# Nanobody mutants against a bacterial thioesterase domain-containing protein

Target sequence: MPCIKPPLSPFGAFVGVTIDDYAEGKATCSIVLKDCHLNNGGRVHGGVLSSLADTAAGAAVRSVRPEHTFAATTDLSISFLRPPTGDKLTAVAEVFHAGKQLYRVEINIFSKNKLVAKSEATFMIVEAMIPPR

Starting nanobody, numbered sequentially along the chain: EVQLVESGGGVVQPGGSLRLSCAASGFTFRIYLMYWYRQAAGIERELIASIIGNGDAYYVDSVKGRFTISRDNSENTMYLQMNSLRAEDTGLYYCATKAIRGGRAQMVWGQGTLVTVSS

Folding the sequences together gives this model.
């Protein structure tokens, strides 16, 4: 069995994000909603949507970033379009620009097959520092 | 190379049914968001349905309840089941996806398959 470390961070795991699949500049992530995800008004907390978007974007970038690099989020914007009404959120992330230093990602988040949030993220690609011989 | 090939178009009477297929190759099909667009004469292409890798689907209002988009990730194939067809459904039907080429996302289209609904 190949040992492939998942790109999910400890914070992503704490929030309950699942990385369902990723390849070729794309990722699908989901979260099963629980009471701990709600704000005081009983609606899904915006931080949950933002965490899901960032996780999905990071997975998409990981699928295409060069070997011996890592990626750090430099910007994340999110528009909350509709209150989620289902018991699950699904994020679909797609890299739409992959340059030498900057990768740009669009993320759409769905609940019950309706678009509930739209996000864009920018990642800086940083070389892993391996000194030349 | 990303390639998409539609099939299953034809001539059908109002109220009839057709099933379109889109055979995909050259990419990891299961992760791609896939689309059906259609184009009636004199009109720009319009999105009618989309489907993510896990099978969750979106439809525009004009086809909800009549059309069903589906995919078989093991066969790299997407389908559009069209029921209760109407004259306004006549047009060229395209499958599409977005793929990165030269560092930029671009729409990739099939050749289209013609659906004609007439008595």
């Amino acid at each position: 069995m190949p040992c492939i470390k998942p790109p999910l961070s400890p914070f992503g795991a704490f929030v309950g994000v699942t990385i369902d699949d990723y390849a070729e500049g794309k990722a699908t992530c989901s979260i099963v909603l629980k009471d701990c995800h709600l704000n005081n008004g009983g609606r899904v907390h915006g931080g949950v949507l933002s965490s899901l978007a960032d996780t999905a974007a990071g997975a998409a970038v990981r699928s295409v970033r060069p070997e011996h690099t890592f990626a750090a989020t430099t910007d994340l914007s999110i528009s909350f379009l509709r209150p989620p009404t289902g018991d699950k959120l699904t994020a679909v992330a797609e890299v739409f620009h992959a340059g030498k230093q900057l990768y740009r990602v669009e993320i759409n988040i769905f609940s019950k097959n309706k678009l509930v949030a739209k996000s864009e993220a920018t990642f800086m690609i940083v070389e892993a520092m391996i000194p030349p011989r | 190379e990303v390639q998409l090939v539609e099939s299953g178009g034809g001539v059908v009477q109002p109220g009839g049914s057709l099933r379109l297929s889109c055979a995909a190759s050259g990419f990891t099909f299961r992760i791609y968001l896939m689309y059906w667009y259609r184009q009636a004469a004199g009109i720009e292409r319009e999105l009618i349905a989309s489907i993510i890798g896990n099978g969750d689907a979106y439809y525009v209002d004009s086809v909800k309840g009549r059309f069903t988009i589906s995919r078989d990730n093991s066969e790299n194939t997407m389908y559009l089941q069209m029921n209760s067809l109407r004259a306004e459904d006549t047009g060229l039907y395209y499958c599409a996806t977005k793929a990165i080429r030269g560092g930029r996302a671009q729409m990739v289209w099939g050749q289209g398959t013609l659906v004609t609904v007439s008595s």

All structures were computer models, and every effect on binding was predicted from them rather than measured.

## CDR2 and CDR3 along the target's strands

Looking at p.Tyr58Phe, the predicted binding verdict against the starting design was favorable. In CDR2, Tyr58 had only grazed target Asn113, whereas Phe58 rested against both Phe110 and Asn113. Losing the hydroxyl may have let the ring settle more comfortably beside the target's aromatic side chain. This mutant became the incumbent.

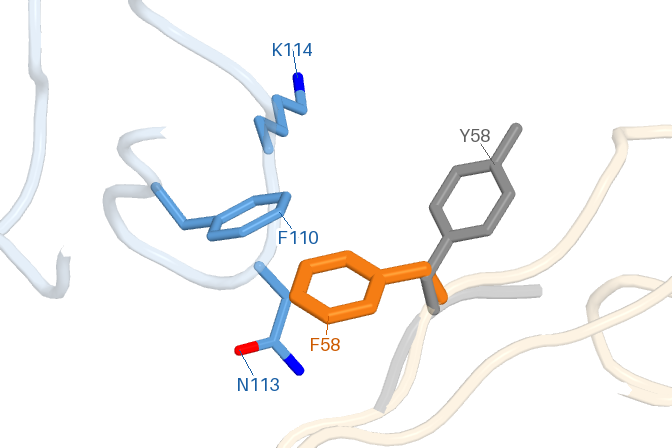
The p.Tyr58Phe site with target Phe110, Asn113 and Lys114, showing the old side chain in gray, the new in orange and target residues in blue. Here and below, any dashes link polar atoms that lie close in one sampled model; a bond that most other predictions lack is treated as absent in the text.

With p.Ala105Trp, predicted affinity fell steeply, and the mutation was dropped. Ala105 in CDR3 had lain against target Phe96 and shared a backbone hydrogen bond with it. The mutant could not be placed reliably, perhaps because the bulky indole disturbed that close backbone pairing.

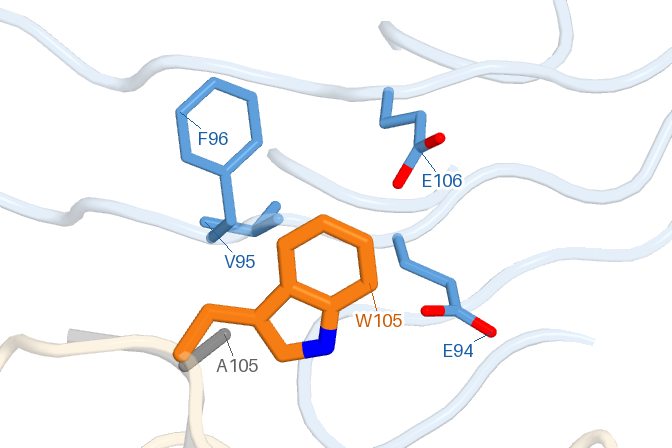
The p.Ala105Trp site with target Glu94, Val95, Phe96 and Glu106.

When p.Lys98Asp was introduced, the prediction was much looser binding. Lys98 in CDR3 had hydrogen-bonded through its backbone to target Lys26 and, in the starting design, formed a salt bridge with Glu106. No dependable pose emerged, plausibly because aspartate brought negative charge to an acidic patch. Lysine stayed.

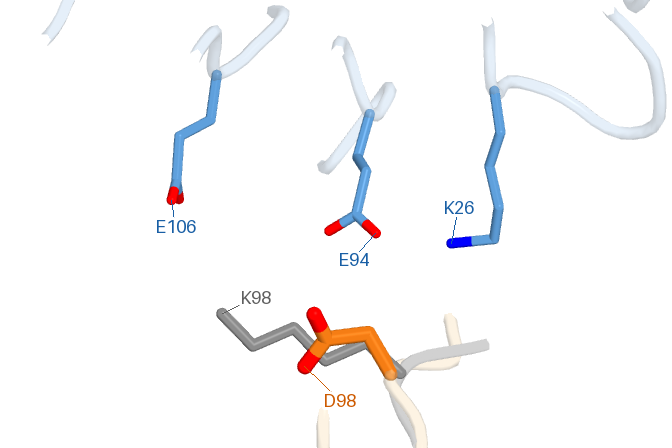
The p.Lys98Asp mutant overlaid on the incumbent's pose, with target Lys26, Glu94 and Glu106.

## The surface around target Val92 and Val95

For p.Leu33Ile/p.Ala57Gly, the computed verdict was favorable, and both mutations were kept. In CDR1, Leu33 had scarcely reached target Glu94, while the β-branched Ile33 met Val92 and Glu94. Binder position 57 retained its backbone hydrogen bond to target Asn113, and binder Ile52 gained contact with Phe110. Better nonpolar packing was a likely cause, though neither mutation was tested alone.

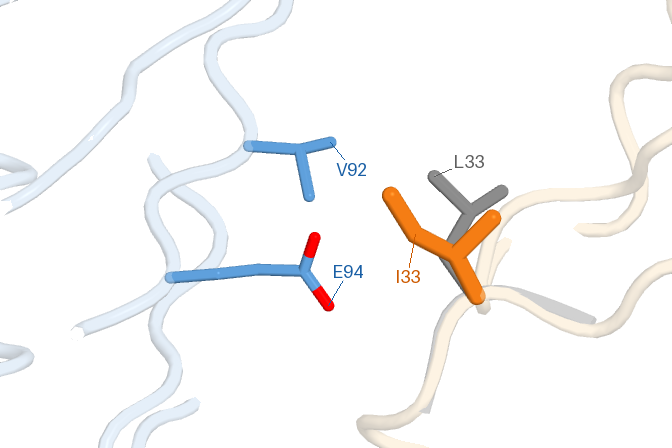
The p.Leu33Ile site with target Val92 and Glu94.

With p.Phe27Met/p.Arg30Asn/p.Ile100Leu/p.Gly103Asn, modelled affinity rose, giving a new incumbent. In CDR3, Leu100 extended the packing from target Val95 to helical Val64, and Asn103 preserved the backbone pairing with Ala98. In CDR1, Asn30 replaced a salt bridge to target Asp21 with a hydrogen bond, while position 27 still only brushed Glu24. Binder Phe58 gained target Lys114, and binder Tyr32 stopped packing against Glu24. The wider hydrophobic contact may have helped, but the gain belonged to the set.

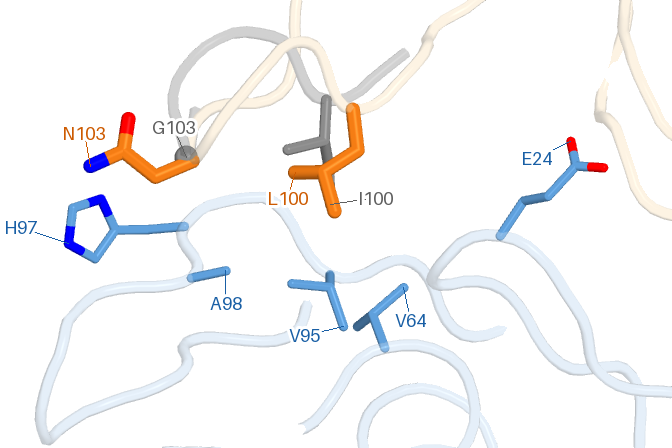
The p.Gly103Asn and p.Ile100Leu sites with target Val64, Val95, His97 and Ala98.

Introducing p.Asn30Arg/p.Ile31Trp/p.Asp56Gly/p.Leu100Tyr gave far looser predicted binding, so the incumbent stood. Its Asn30 had bonded to target Asp21, its Ile31 had nestled among Asp21, Tyr22, Lys26 and Ala27, its Asp56 had touched Asn113, and its Leu100 had covered Val64 and Val95. Large aromatics may have crowded the aliphatic sites, but there was no trustworthy pose to confirm this.

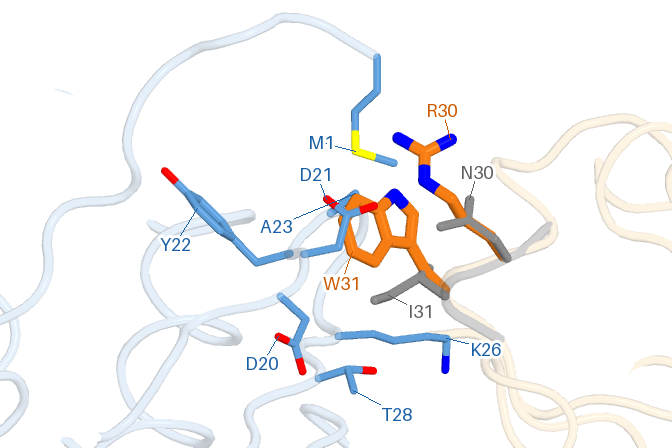
The p.Ile31Trp and p.Asn30Arg mutations overlaid on the incumbent's pose, with target Asp21, Tyr22, Ala23 and Lys26.

## The edges near target Asn113, Ala98 and Glu24

Looking at p.Phe58Asp/p.Asn103Gly, the predicted verdict was unfavorable, and the pair was discarded. Binder Asp58 made no lasting contact where phenylalanine had met target Phe110, Asn113 and Lys114. Binder Gly103 still paired with Ala98, so the missing aromatic surface seemed the likelier cause.

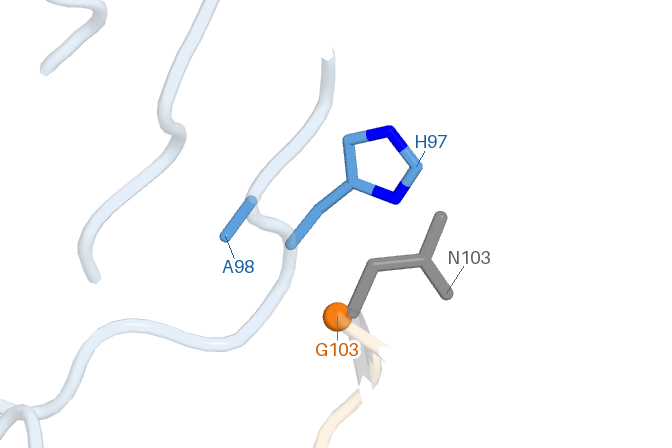
The p.Asn103Gly site with target His97 and Ala98.

With p.Thr28His/p.Asn54Ser/p.Asn103Ile/p.Ala105Trp, expected affinity fell. Binder His28 gained a hydrogen bond to target Asp21 but lacked threonine's side-chain bond to Glu24, and binder Asn30 lost its own bond to Asp21. In CDR2, Ser54 gave up a faint contact with target Thr90. In CDR3, Trp105 still lay against target Phe96, but without the backbone bond. New packing, of binder Ile103 on target Ala98 and binder Ile31 on target Thr28, apparently did not repay these losses. Nothing was carried forward.

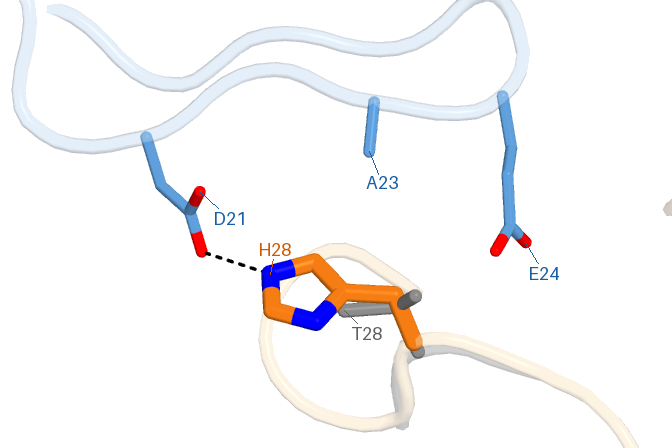
The p.Thr28His site with target Asp21, Ala23 and Glu24.

When p.Met27His/p.Asp56Lys/p.Phe58Leu/p.Asn103Leu went in, modelled binding loosened greatly, and the set was rejected. Binder Met27 had been peripheral and Asn103 had bonded through its backbone, while Asp56 and Phe58 had both leaned on target Asn113. Losing the ring and adding positive charge near target Lys114 might have hurt, but without a credible pose the cause stayed open.

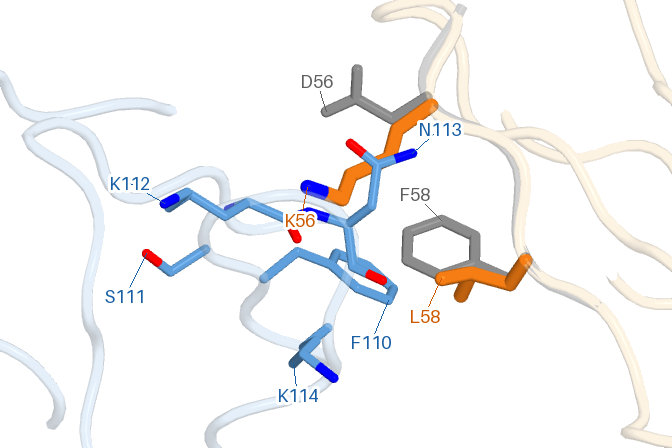
The p.Phe58Leu and p.Asp56Lys mutations overlaid on the incumbent's pose, with target Phe110, Lys112, Asn113 and Lys114.

For p.Asn54Arg, the computed verdict was unfavorable. Binder Asn54 had hardly touched target Thr90, whereas arginine packed against it and formed a hydrogen bond. However, its positive charge came close to target Lys88, and binder Phe58 lost contact with Lys114. Repulsion and lost packing probably outweighed the new bond, and asparagine was retained.

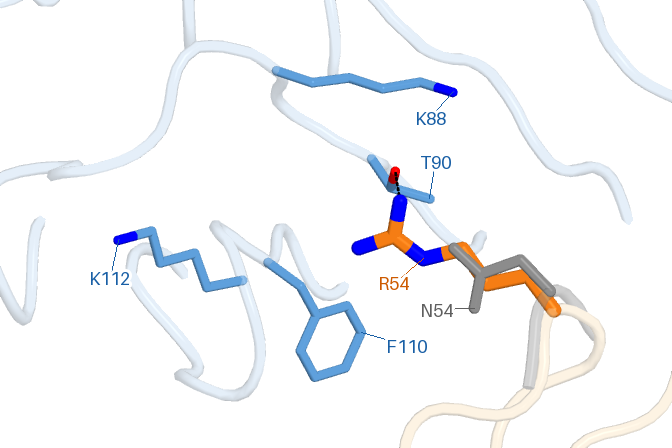
The p.Asn54Arg site with target Lys88, Thr90, Phe110 and Lys112.

With p.Met27Tyr/p.Phe58Tyr, predicted affinity fell, and the incumbent remained. Binder Tyr27 only skimmed target Glu24, as methionine had, and binder Tyr58 kept all of phenylalanine's packing partners. Elsewhere in the binder, Tyr32 regained packing on target Glu24, but Gly57 lost its backbone bond to Asn113. Given the earlier comparison at position 58, the hydroxyl may have unsettled CDR2.

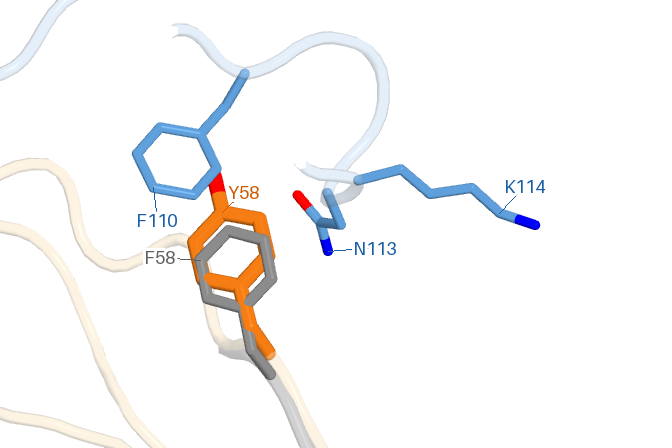
The p.Phe58Tyr site with target Phe110, Asn113 and Lys114.

## The central strands and the CDR1 contact patch

Introducing p.Ile33Leu/p.Ile52Leu/p.Phe58Tyr/p.Lys98Leu led to much looser computed binding, and none was kept. Binder Leu33 lost steady contact with target Val92 and Glu94, and binder Tyr58 missed Lys114, although Leu52 still met target Val92 and Phe110. Binder Leu98 kept the backbone bond to Lys26 and lay against Glu94, but could not form the salt bridge to Glu106. Thinner packing and the lost charge pair plausibly added up.

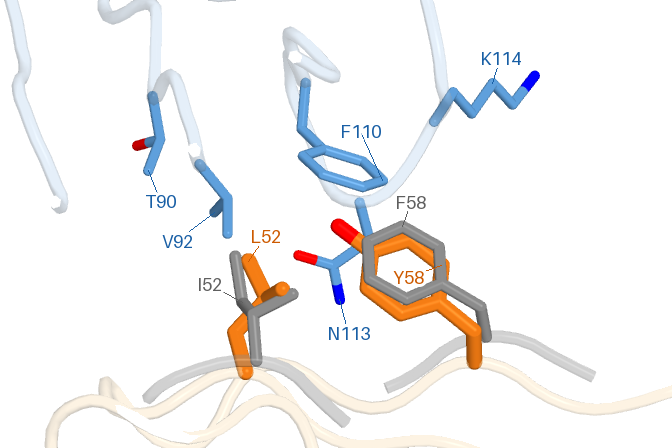
The p.Phe58Tyr and p.Ile52Leu sites with target Val92, Phe110, Asn113 and Lys114.

Looking at p.Tyr32Lys/p.Phe58Ser/p.Leu100Phe/p.Asn103Gly, the predicted verdict was strongly unfavorable. The mutant had no convincing placement and was set aside. Binder Tyr32 had bonded to target Glu24 and rested on Lys26, which might have repelled an incoming lysine. Serine also removed the ring at binder position 58, and phenylalanine added bulk where Leu100 had fitted against the target's valines.

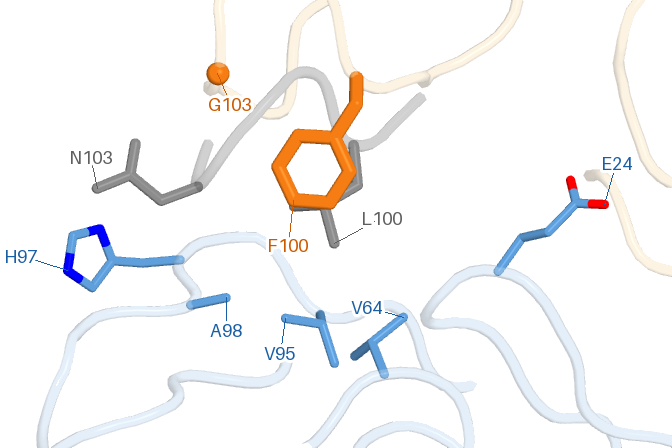
The p.Leu100Phe and p.Asn103Gly mutations overlaid on the incumbent's pose, with target Val64, Val95, His97 and Ala98.

With p.Ile31Gln/p.Tyr32Gln/p.Ile33Leu/p.Leu100Tyr, expected affinity dropped sharply, leaving the incumbent in place. Binder residues 31 to 33 had spanned the target from Asp21 and Lys26 across to Val92 and Glu94, and Leu100 had met Val64 and Val95. More polar side chains may have served these packing sites poorly, though the modelled complex was too uncertain to show how.

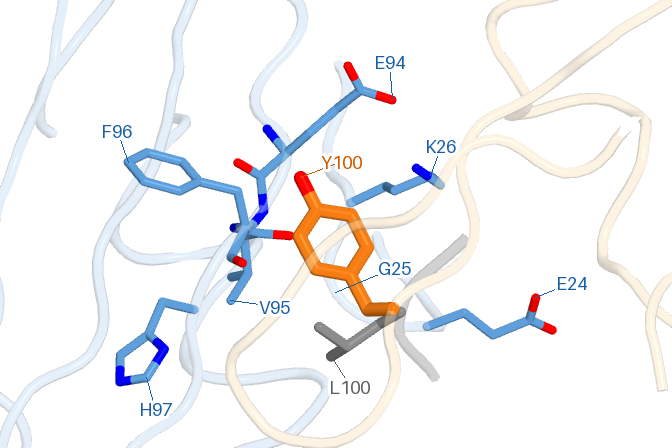
The p.Leu100Tyr mutation overlaid on the incumbent's pose, with target Glu24, Lys26, Val95 and His97.

When p.Thr28Lys/p.Ile31Phe was introduced, predicted binding became far looser, and the pair was dropped. Binder Lys28 kept the backbone bond to target Glu24 and lay against that residue, but lost threonine's side-chain bond and its contact with Ala23. Binder Phe31 touched target Ala23 instead of Ala27. The missing hydroxyl, the larger ring or both could have been responsible.

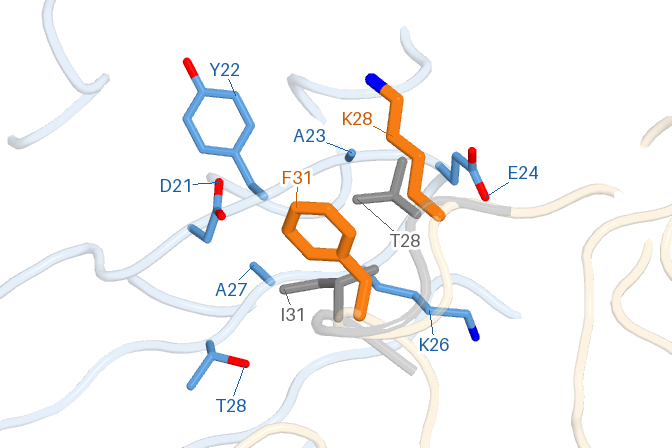
The p.Ile31Phe and p.Thr28Lys sites with target Asp21, Ala23, Glu24, Lys26 and Ala27.

## Backbone pairing in CDR3 and packing in CDR1

For p.Asn103Gly alone, the computed verdict was neutral, and the incumbent kept Asn103. Either binder residue paired with the backbone of target Ala98, an interaction that needs no side chain. This suggested that the earlier mutants carrying p.Asn103Gly had suffered mainly from their other mutations.

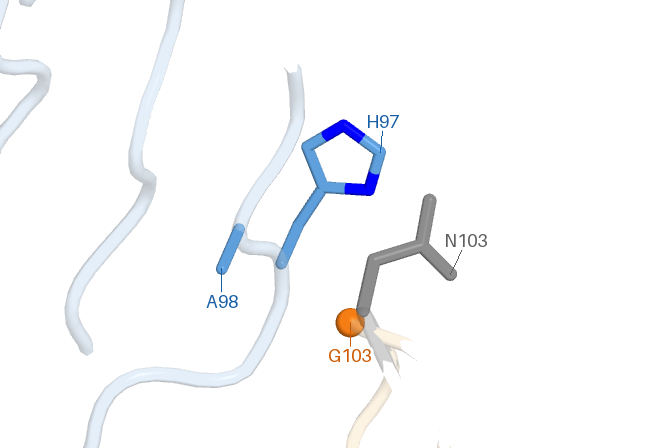
The p.Asn103Gly site beside target His97 and Ala98.

With p.Ile31Val/p.Asn103Gly, predicted affinity stayed about where it was, and the incumbent was unchanged. Binder Val31 still met target Asp21, Tyr22 and Lys26, exchanging Ala27 for Ala23, while binder Gly103 held its backbone bond. Phenylalanine had made the same exchange, so that shift alone did not explain the earlier loss. A compact β-branched residue appeared sufficient here.

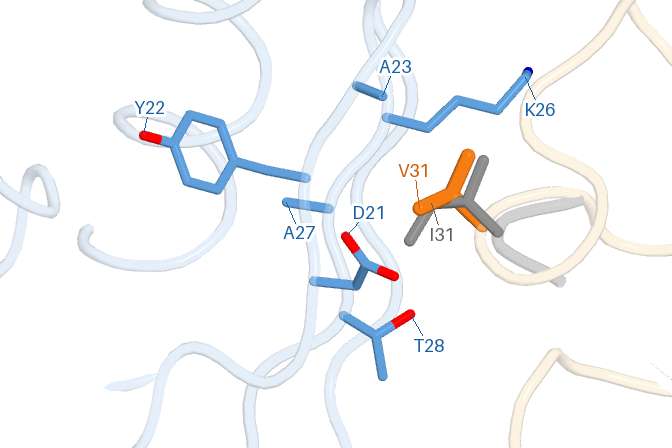
The p.Ile31Val site with target Asp21, Tyr22, Ala23, Lys26 and Ala27.

## The whole interface

The best design carried p.Phe27Met/p.Arg30Asn/p.Leu33Ile/p.Ala57Gly/p.Tyr58Phe/p.Ile100Leu/p.Gly103Asn. It was predicted to bind far better than the start, and its interface was modelled with confidence.

Final sequence: EVQLVESGGGVVQPGGSLRLSCAASGMTFNIYIMYWYRQAAGIERELIASIIGNGDGFYVDSVKGRFTISRDNSENTMYLQMNSLRAEDTGLYYCATKALRGNRAQMVWGQGTLVTVSS

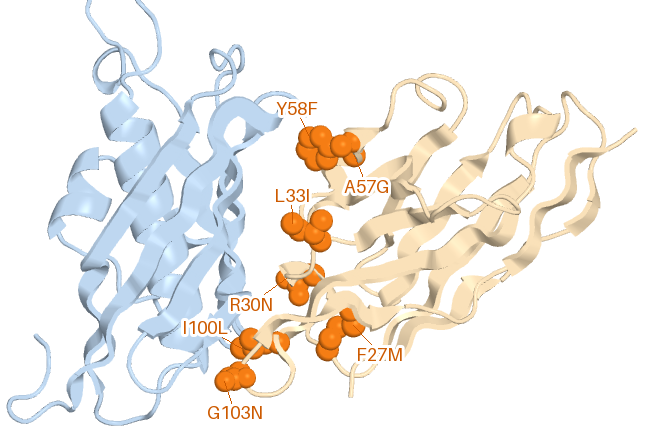
The final complex, with the target in pale blue, the binder in pale orange and side chains that differ from the start as orange spheres.

In CDR1, the predictions favored Thr28 and Tyr32 for hydrogen bonds to target Glu24, isoleucine or valine at 31, and Ile33 against target Val92 and Glu94. In CDR2, they favored aliphatic Ile52 and aromatic Phe58 around target Phe110, with the Gly57 backbone bonded to target Asn113.

In CDR3, the preferred arrangement put positive Lys98 opposite target Glu106, Leu100 on target Val64 and Val95, and a small Ala105 where the backbone paired with target Phe96. Binder Arg104 bonded to target His97 but was never varied, and position 103 accepted glycine or asparagine.

The predictions argued against tryptophan at binder position 105, aspartate at 98, arginine at 54 and tyrosine at 58. Aromatics at 31 or 100, non-aromatic residues at 58 and replacements for binder Thr28 or Tyr32 also looked best avoided, although that evidence came only from combined mutations.